A minibinder against a Spiroplasma JAB domain-containing protein

The surface covered by the binder lay across two helices of a JAB domain-containing protein from an unclassified Spiroplasma. It offered nonpolar leucine, valine, isoleucine and phenylalanine side chains, interspersed with lysine, histidine and asparagine.

The target sequence was: MGAVLAGIAIPVIKNLWNSVSGSIKLPGGIESQKKYFKIIIPEDVFNLVNAYYQNLTQEHFYLLLLNNQNKLIHQNLLYKGTNDTMKIDVKDMLHLTLIHKSSKVICIHNHPSGNSEPSLSDLYIIEEIKKNFQIFNITLVDHIIIGKGNYFSINLNKKYYKLK

The starting minibinder, of 79 residues, was: MEEELRELLSKYDPSEVEDDVRELIDQAGSVEDLIDLFFIISDFADEYLEKYGDEEDEEMQAYISLMKYVASRARELLQ

Co-folded model of the target and the binder:
């Protein structure tokens, strides 16, 4: 825990953000739900994104921006990859959050293996995001890892099982 | 200003140059520039913490104070 607190940066592939961030929208009718959609519990996130992640062979990392009433106001794909190491540009995440004037964010990624338990590298980058955003008074509400038939809430440190 | 910031923090403890660093931060004209300065300071803070391991140390508190100052300036630019 102490070494992670030092904020030791995992090398980040800077340009990956720019190449994918504007090209993919979450499926499942987000636009039809924007008017009333609120995120209160981890299951709300899973229900929003599970269909999108169901058949992916790569990790996709999304940033969700919320208003103070927990309504989803913006979403962006930050990373696509095929390994266990997330390579995201925390600077780009912070910039995106600030320009949309959001103070609450949720991070999401999947494990194509189907097991939603976090890896050590997952925990490292999640802590880096949380600590840096906290200095800007931005709350990382949760980080949700999507498996197949299961998901993990980092904030609650708990794995959940869903039969579809 | 990024090079000046790195030079100050490489040569001096942050508590010694806090006012000089704040002046450099005040010169930033965009949120992007402020984010760049933030992570430069964060890198020095991480190196210091790794070497000395004490978050309550006077110098760690100075790094944190400077990072908080950058954040406040970024929010001011966006208002």
């Amino acid at each position: 825990m102490g070494a992670v607190l030092a904020g030791i940066a995992i090398p980040v592939i800077k340009n990956l953000w720019n190449s994918v961030s504007g090209s993919i929208k979450l499926p499942g009718g987000i636009e039809s739900q924007k008017k009333y959609f609120k995120i209160i519990i981890p299951e709300d996130v899973f229900n929003l994104v599970n269909a999108y992640y169901q058949n992916l062979t790569q990790e996709h990392f999304y940033l969700l921006l919320l208003n103070n009433q927990n309504k989803l106001i913006h979403q962006n794909l930050l990373y696509k990859g095929t390994n266990d190491t997330m390579k995201i540009d925390v600077k780009d995440m912070l910039h995106l959050t600030l320009i949309h004037k959001s103070s609450k964010v949720i991070c999401i990624h999947n494990h194509p293996s189907g097991n939603s338990e976090p890896s050590l590298s997952d925990l490292y980058i999640i802590e880096e995001i949380k600590k840096n955003f906290q200095i800007f008074n931005i709350t990382l509400v949760d980080h949700i890892i999507i498996g197949k038939g299961n998901y993990f809430s980092i904030n609650l440190n708990k794995k959940y099982y869903k039969l579809k | 200003m990024e090079e000046e910031l790195r030079e100050l923090l490489s040569k001096y403890d942050p508590s010694e140059v806090e006012d000089d660093v704040r002046e450099l931060i005040d010169q930033a004209g965009s949120v992007e520039d402020l984010i760049d300065l933030f992570f430069i300071i964060s890198d020095f803070a991480d190196e210091y913490l790794e070497k000395y391991g004490d978050e309550e140390d006077e110098e760690m508190q100075a790094y944190i104070s400077l990072m908080k100052y950058v954040a406040s300036r970024a929010r001011e630019l966006l208002q």

Nothing was measured in a laboratory; every structure and outcome here was a computational prediction.

At the start, the binder's third helix laid Ile35, Phe38 and Phe39 against this surface, while its Asp36 formed a salt bridge with target Lys91. The fourth helix contributed Met67, Ala71, Arg75 and Leu78. A script chose the replacements, making each new design from the best design so far.

The first design carried F38L, in the third helix, where Phe38 had rested against target Asn132, Ile135 and Phe136. With this replacement, the binder was predicted to attach far less firmly, and the starting design was retained. No reliable bound arrangement emerged. Leucine is nonpolar but lacks the broad face of a ring, so the site probably depended on shape as well as hydrophobicity.

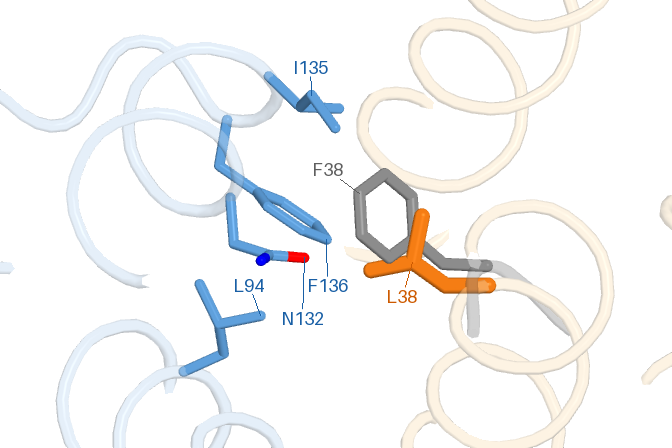
F38L beside target Leu94, Asn132, Ile135 and Phe136, with the old side chain gray, the new one orange and target residues blue. Here and below, any dashes link polar atoms that lie close in one sampled model; the text follows the consensus of the predictions, so the two can differ.

The next design combined E55F and R75V. Binder Glu55, in a loop, had grazed target Leu5, and binder Arg75 had hydrogen-bonded to the backbone of target Phe136. The predicted effect on binding was strongly negative, and neither replacement was kept. The binder could not be placed with confidence. Valine's side chain cannot make that hydrogen bond, a plausible cost, although the two changes were not separated.

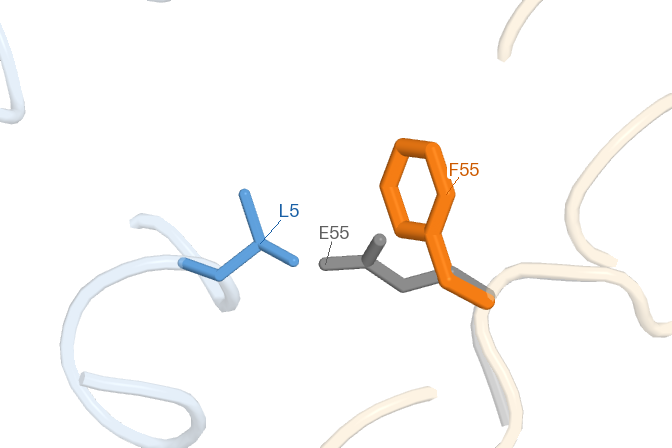
E55F near target Leu5, with the variant laid onto the earlier design's pose.

D46E was then paired with A71I. Asp46, in the binder's third helix, had no lasting contact, whereas Ala71 lay against target Ile135 and Phe136. The computed verdict was severely detrimental, and the pair was dropped. The geometry of the complex became uncertain. Isoleucine may have been too bulky for a space that had held only a methyl group, though a cost from the glutamate could not be excluded.

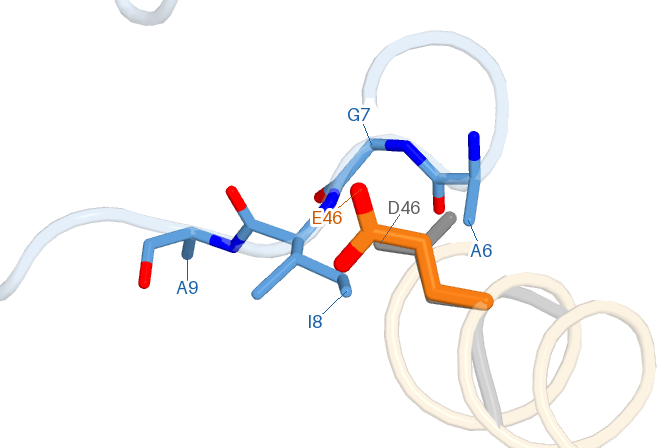
D46E near target Ala6, Gly7, Ile8 and Ala9, overlaid on the earlier design's pose.

Another design joined D46E to M67L, changing both that aspartate and a methionine that had leaned on target Ile135. If the binder took on both, its engagement was expected to be greatly impaired, so they were set aside. There was no dependable complex to inspect. Branched leucine might not have reproduced the reach of flexible methionine, but either replacement could have been responsible.

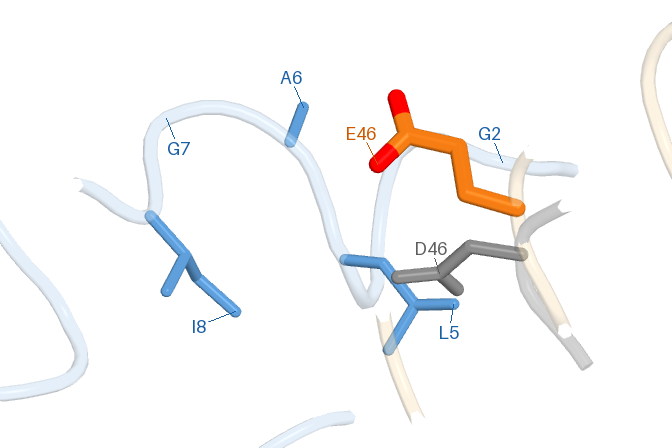
D46E with target Gly2, Leu5, Ala6, Gly7 and Ile8.

R75Y and L78M altered the end of the fourth helix. There Arg75 had bonded to the backbone of target Phe136, while Leu78 touched target Leu98 and made a backbone hydrogen bond to target Lys101. The modelled consequence for complex formation was a large loss, and the starting design stood. With no well-defined placement, a disturbed hydrogen bond and poorer packing against Leu98 both remained possible explanations.

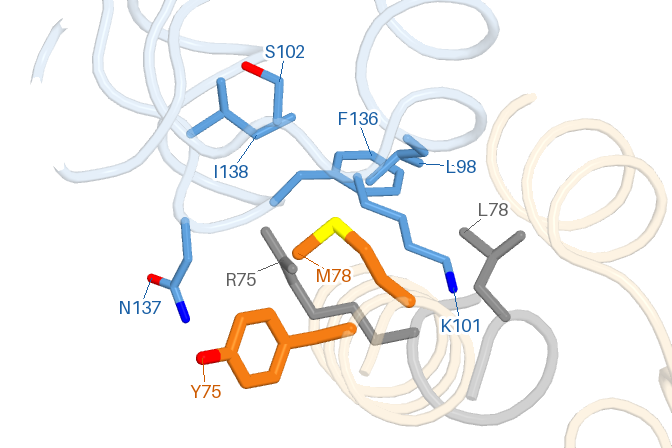
R75Y and L78M among target Leu98, Lys101, Phe136 and Asn137.

A71E came alone, replacing the binder methyl group that faced target Ile135 and Phe136. Predicted binding deteriorated sharply against the best design so far, and the replacement was discarded. No convincing complex was obtained. Glutamate probably brought both excess bulk and a charge that was costly to remove from water beside nonpolar groups.

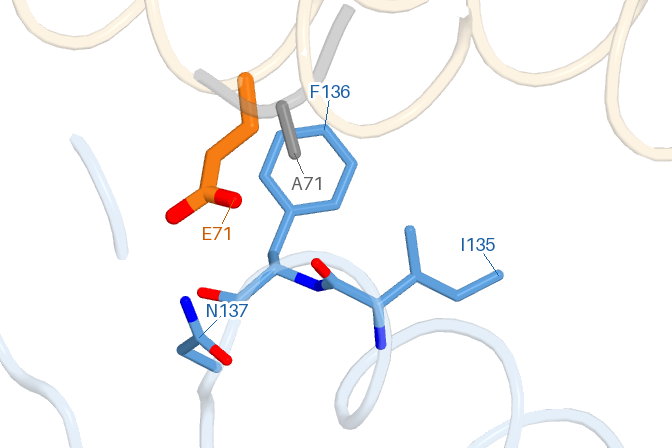
A71E beside target Ile135, Phe136 and Asn137.

I35V changed a third-helix residue that sat among target Lys91, Leu94, His95 and Leu98. Carrying valine, the binder was expected to hold much less firmly, and isoleucine stayed. The variant had no trustworthy position on the target. Since valine keeps the branching of isoleucine but is one carbon smaller, the result suggested that the side chain needed enough length to fill this hollow.

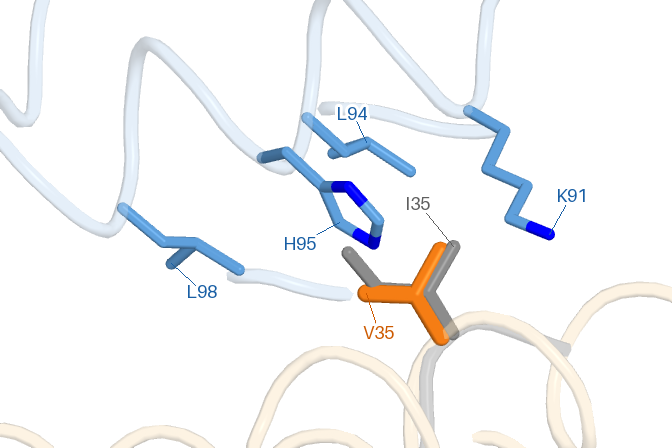
I35V among target Lys91, Leu94, His95 and Leu98.

A71V placed a nonpolar replacement at the alanine opposite target Ile135 and Phe136. Its computed effect on binding was strongly negative, and it was not retained. The bound arrangement was unresolved. Charge could not explain this result, so the simplest reading, which also fitted glutamate and isoleucine, was that the helix approached the target too closely to admit a larger side chain.

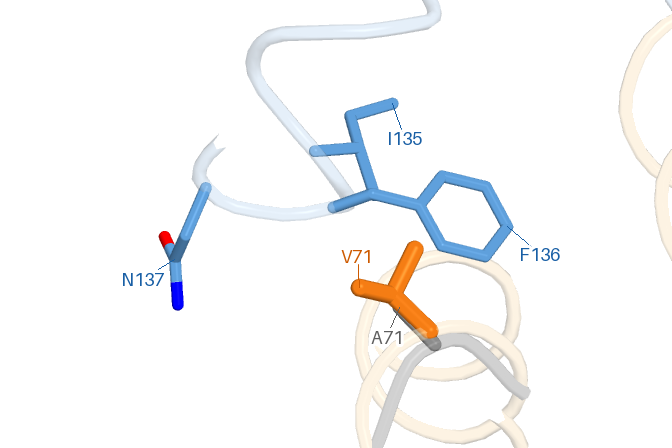
A71V beside target Ile135, Phe136 and Asn137, superimposed on the earlier design's pose.

E55D and R75A shortened the loop residue that brushed target Leu5 and the arginine that reached the backbone of target Phe136. The prediction judged this variant highly detrimental, leaving the starting design in place. It yielded no credible complex. Loss of the arginine's hydrogen bond would fit this and the earlier replacements of Arg75, although each had come with a second change.

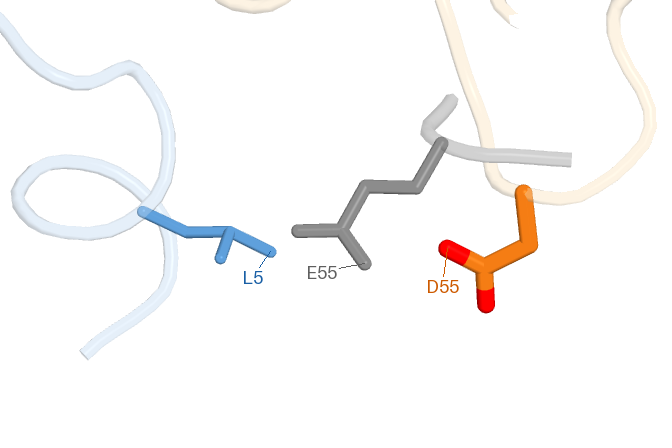
E55D near target Leu5, laid onto the earlier design's pose.

E4Q and S42R followed. Glu4, in the binder's first helix, had no stable contact, and Ser42, in the third, only skimmed target Asn132. With both taken on, engagement was predicted to be greatly enhanced, and this became the best design so far. Arg42 formed a salt bridge with target Glu128, hydrogen-bonded to Asn132 and lay against Leu5. Gln4 still had no regular partner, so the long, positively charged arginine was the likelier cause, though it was never tested alone.

The surrounding interface shifted as well. Binder Val31 met target Leu98, and binder Ala45 and Asp46 engaged target Val4. Meanwhile binder Phe38, Phe39 and Met67 lost touch with target Asn132, Val90 and Ile135, respectively.

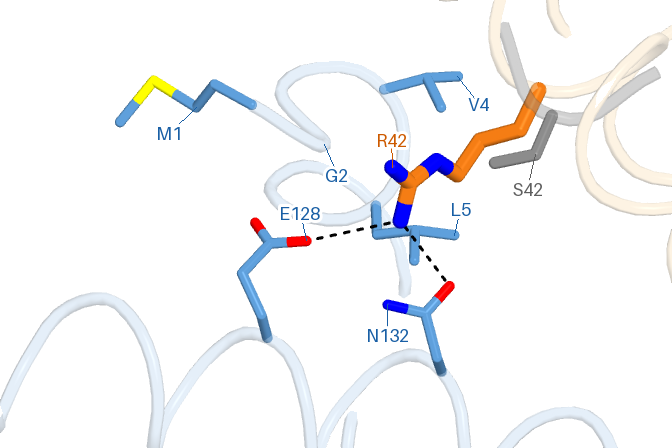
S42R with target Val4, Leu5, Glu128 and Asn132.

On this new background came L49R and E55W. Leu49, in the third helix, had rested on target Ala3 and Val4, and Glu55 now lay against target Gly7. The predicted consequence for complex formation was no appreciable difference, and neither was carried forward. Arg49 sat near the like charge of target Lys131, and Trp55 found no steady partner. Binder Ala45 and Asp46 lost some contacts with the target's amino terminus, while Phe39 regained target Val90. The lost terminal contacts therefore seemed to contribute little.

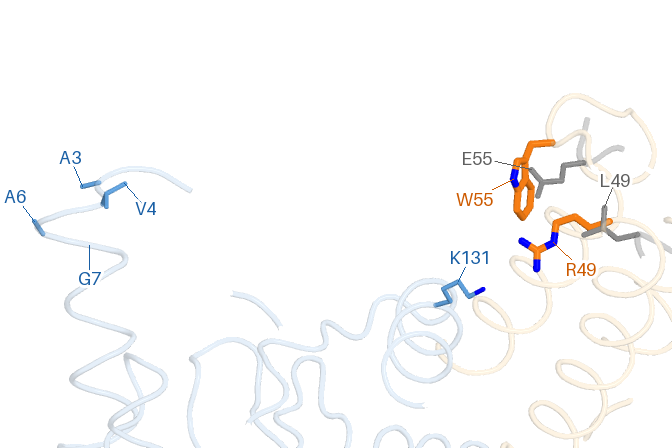
L49R and E55W with target Ala3, Val4, Gly7 and Lys131.

E55S and I64V changed the same loop residue beside target Gly7 and a fourth-helix isoleucine with no persistent contact. Modelled binding held about steady, and the best design so far was unchanged. Neither new residue engaged the target consistently. Binder Phe39 picked up target Val90, while binder Leu49 and Ala74 parted from target Ala3 and Phe136, respectively. Tolerance of both serine and tryptophan suggested that position 55 mattered little in this background.

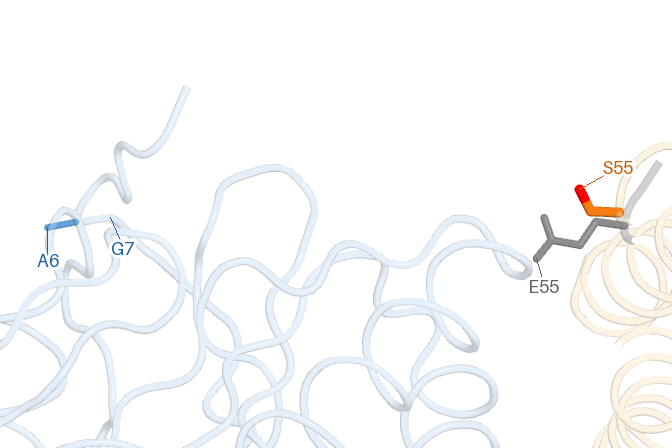
E55S near target Ala6 and Gly7.

D46E and M67L were then tried in their altered surroundings. Binder Asp46 now touched target Gly2 and Val4 and hydrogen-bonded to the backbone of Ala3 and Val4, while binder Met67 also met Val4. Carrying the pair, the binder was predicted to attach far less firmly, and both were rejected. No secure placement was found. A longer acid might have upset the backbone bonds, but the pair had fared as badly before those bonds existed, so these contacts did not fully explain the result.

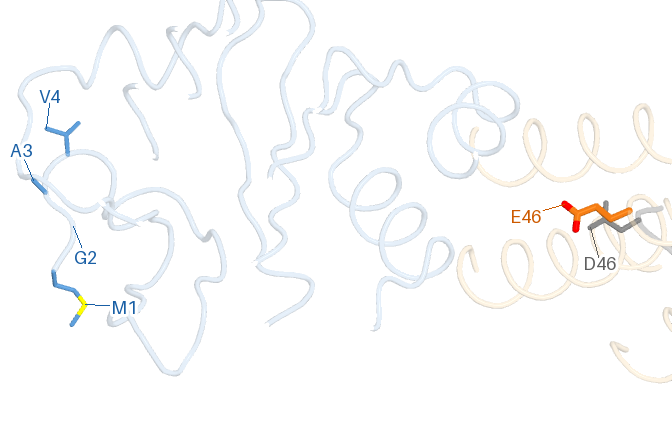
D46E beside target Met1, Gly2, Ala3 and Val4.

I35L exchanged isomers at the binder position surrounded by target Lys91, Leu94, His95 and Leu98. The predicted effect on binding was positive, and the replacement was kept. Leu35 preserved those contacts and also reached target Phe136, spanning both helices. Binder Val31 gained target His95, while Ala45 and Asp46 gave up some contacts with the target's amino terminus. Moving the branch farther from the backbone probably filled the hollow better, consistent with the poor showing of the shorter valine.

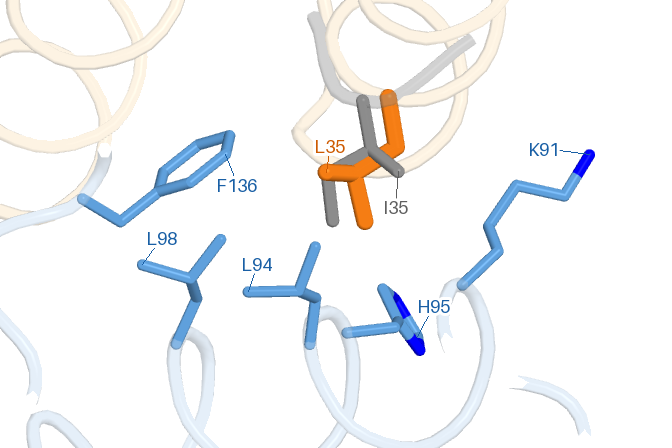
I35L among target Lys91, Leu94, His95, Leu98 and Phe136.

A71L put leucine at the binder alanine that still faced target Ile135 and Phe136. The computed verdict was severely detrimental, and alanine remained. The complex could not be modelled reliably. Leucine lacks the branch next to the backbone found in valine and isoleucine, so added volume again seemed the common difficulty.

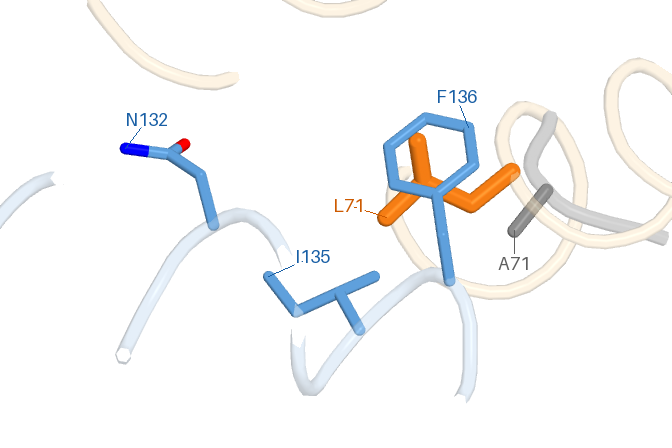
A71L near target Asn132, Ile135 and Phe136, overlaid on the earlier design's pose.

I64M and R75H both fell in the fourth helix. Ile64 had no regular contact, and Arg75 by now only brushed target Ile135, Phe136 and Asn137. Once the binder took on both, its engagement was expected to be enhanced, and the design became the best so far. Met64 reached target Ile135 and His75 hydrogen-bonded to the backbone of target Phe136, although binder Phe39 lost contact with target Asn132. Flexible methionine may have extended the nonpolar packing, and compact histidine may have positioned a hydrogen-bond donor better than arginine or tyrosine could. Their shares in the gain were not separable.

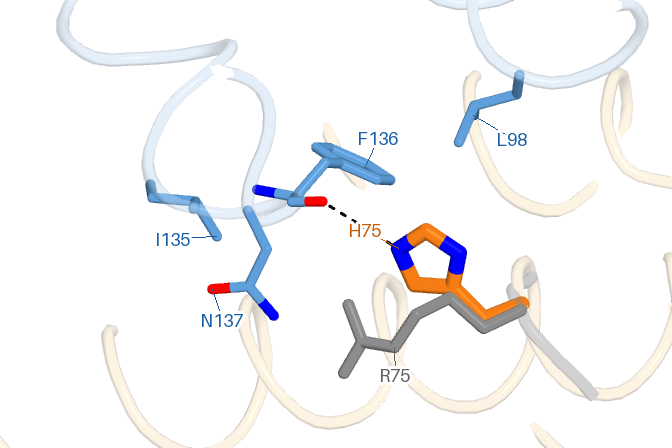
R75H with target Leu98, Ile135, Phe136 and Asn137.

R42F and M67F introduced two aromatic rings. Binder Arg42 had paired with target Glu128 and Asn132, and Met67 was again resting on target Ile135. For complex formation the predicted consequence was a large loss, and neither was adopted. The binder's position was left in doubt. Phenylalanine could supply neither the salt bridge nor the hydrogen bond of arginine, and a ring at position 67 may also have crowded the interface.

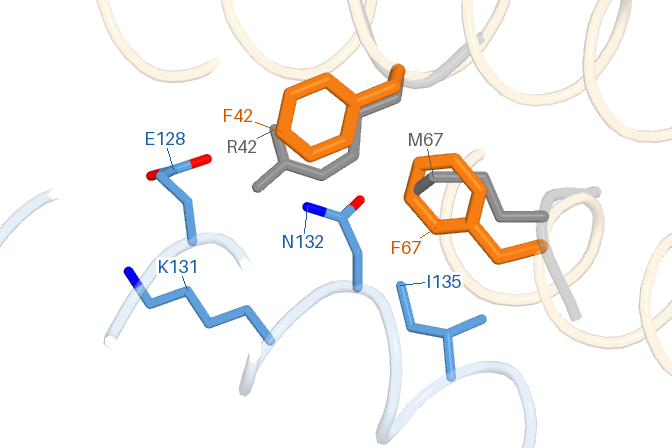
R42F and M67F near target Glu128, Lys131, Asn132 and Ile135, laid onto the earlier design's pose.

L35F and A71K changed the binder leucine lying among target Lys91, Leu94, His95, Leu98 and Phe136, and the alanine against target Ile135 and Phe136. Computed binding fell far below that of the best design so far, and the pair was discarded. No clear binding mode emerged. Lysine fitted the pattern of oversized residues at position 71, so the design revealed little about phenylalanine at position 35.

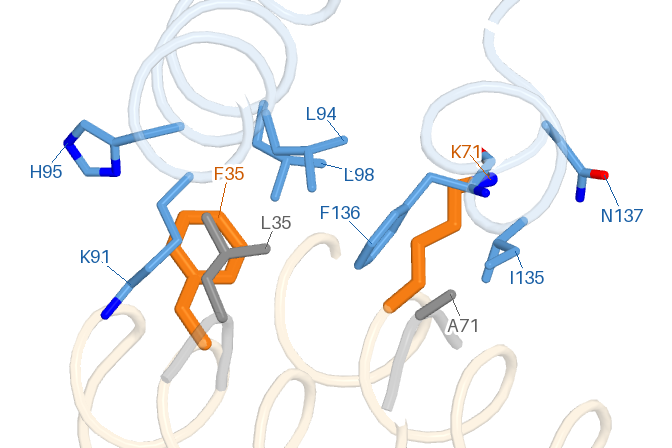
L35F and A71K among target Lys91, Leu94, His95, Leu98, Ile135 and Phe136.

The best design overall carried E4Q, I35L, S42R, I64M and R75H. It was predicted to bind far better than the start, and its interface was modelled with confidence.

Its sequence was: MEEQLRELLSKYDPSEVEDDVRELIDQAGSVEDLLDLFFIIRDFADEYLEKYGDEEDEEMQAYMSLMKYVASRAHELLQ

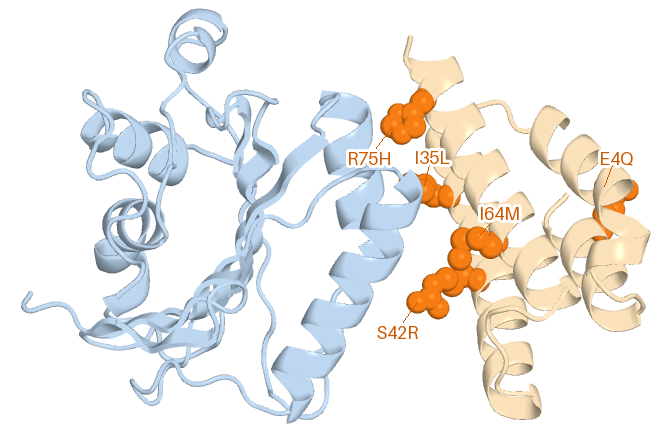
The whole final complex, with the target pale blue, the binder pale orange and side chains that differ from the start as orange spheres.

For this target, the predictions favored a closely fitted nonpolar core presented by two binder helices. Leucine was the best residue tried at position 35, bridging target Leu94 and Leu98 to Phe136, and position 38 favored its aromatic ring over leucine. Position 71 needed to stay small, since every design that enlarged the alanine fared far worse. Binder Val31, Phe39 and Leu78 extended the cover from target Val90 to Leu98, and Met64 and Met67 lay against target Ile135, although their separate contributions were not tested.

Around that core, the favored design matched polar groups to specific partners: Arg42 to target Glu128 and Asn132, His75 to the backbone of target Phe136, and the unvaried Asp36 to target Lys91. Packing by binder positions 49 and 55 against the target's amino terminus appeared dispensable. The predictions argued against shrinking positions 35 or 38 and against adding bulk at 71. Less certainly, because those replacements came in pairs, they also argued against exchanging Asp46 or Met67 and against removing the hydrogen-bond donors at 42 and 75.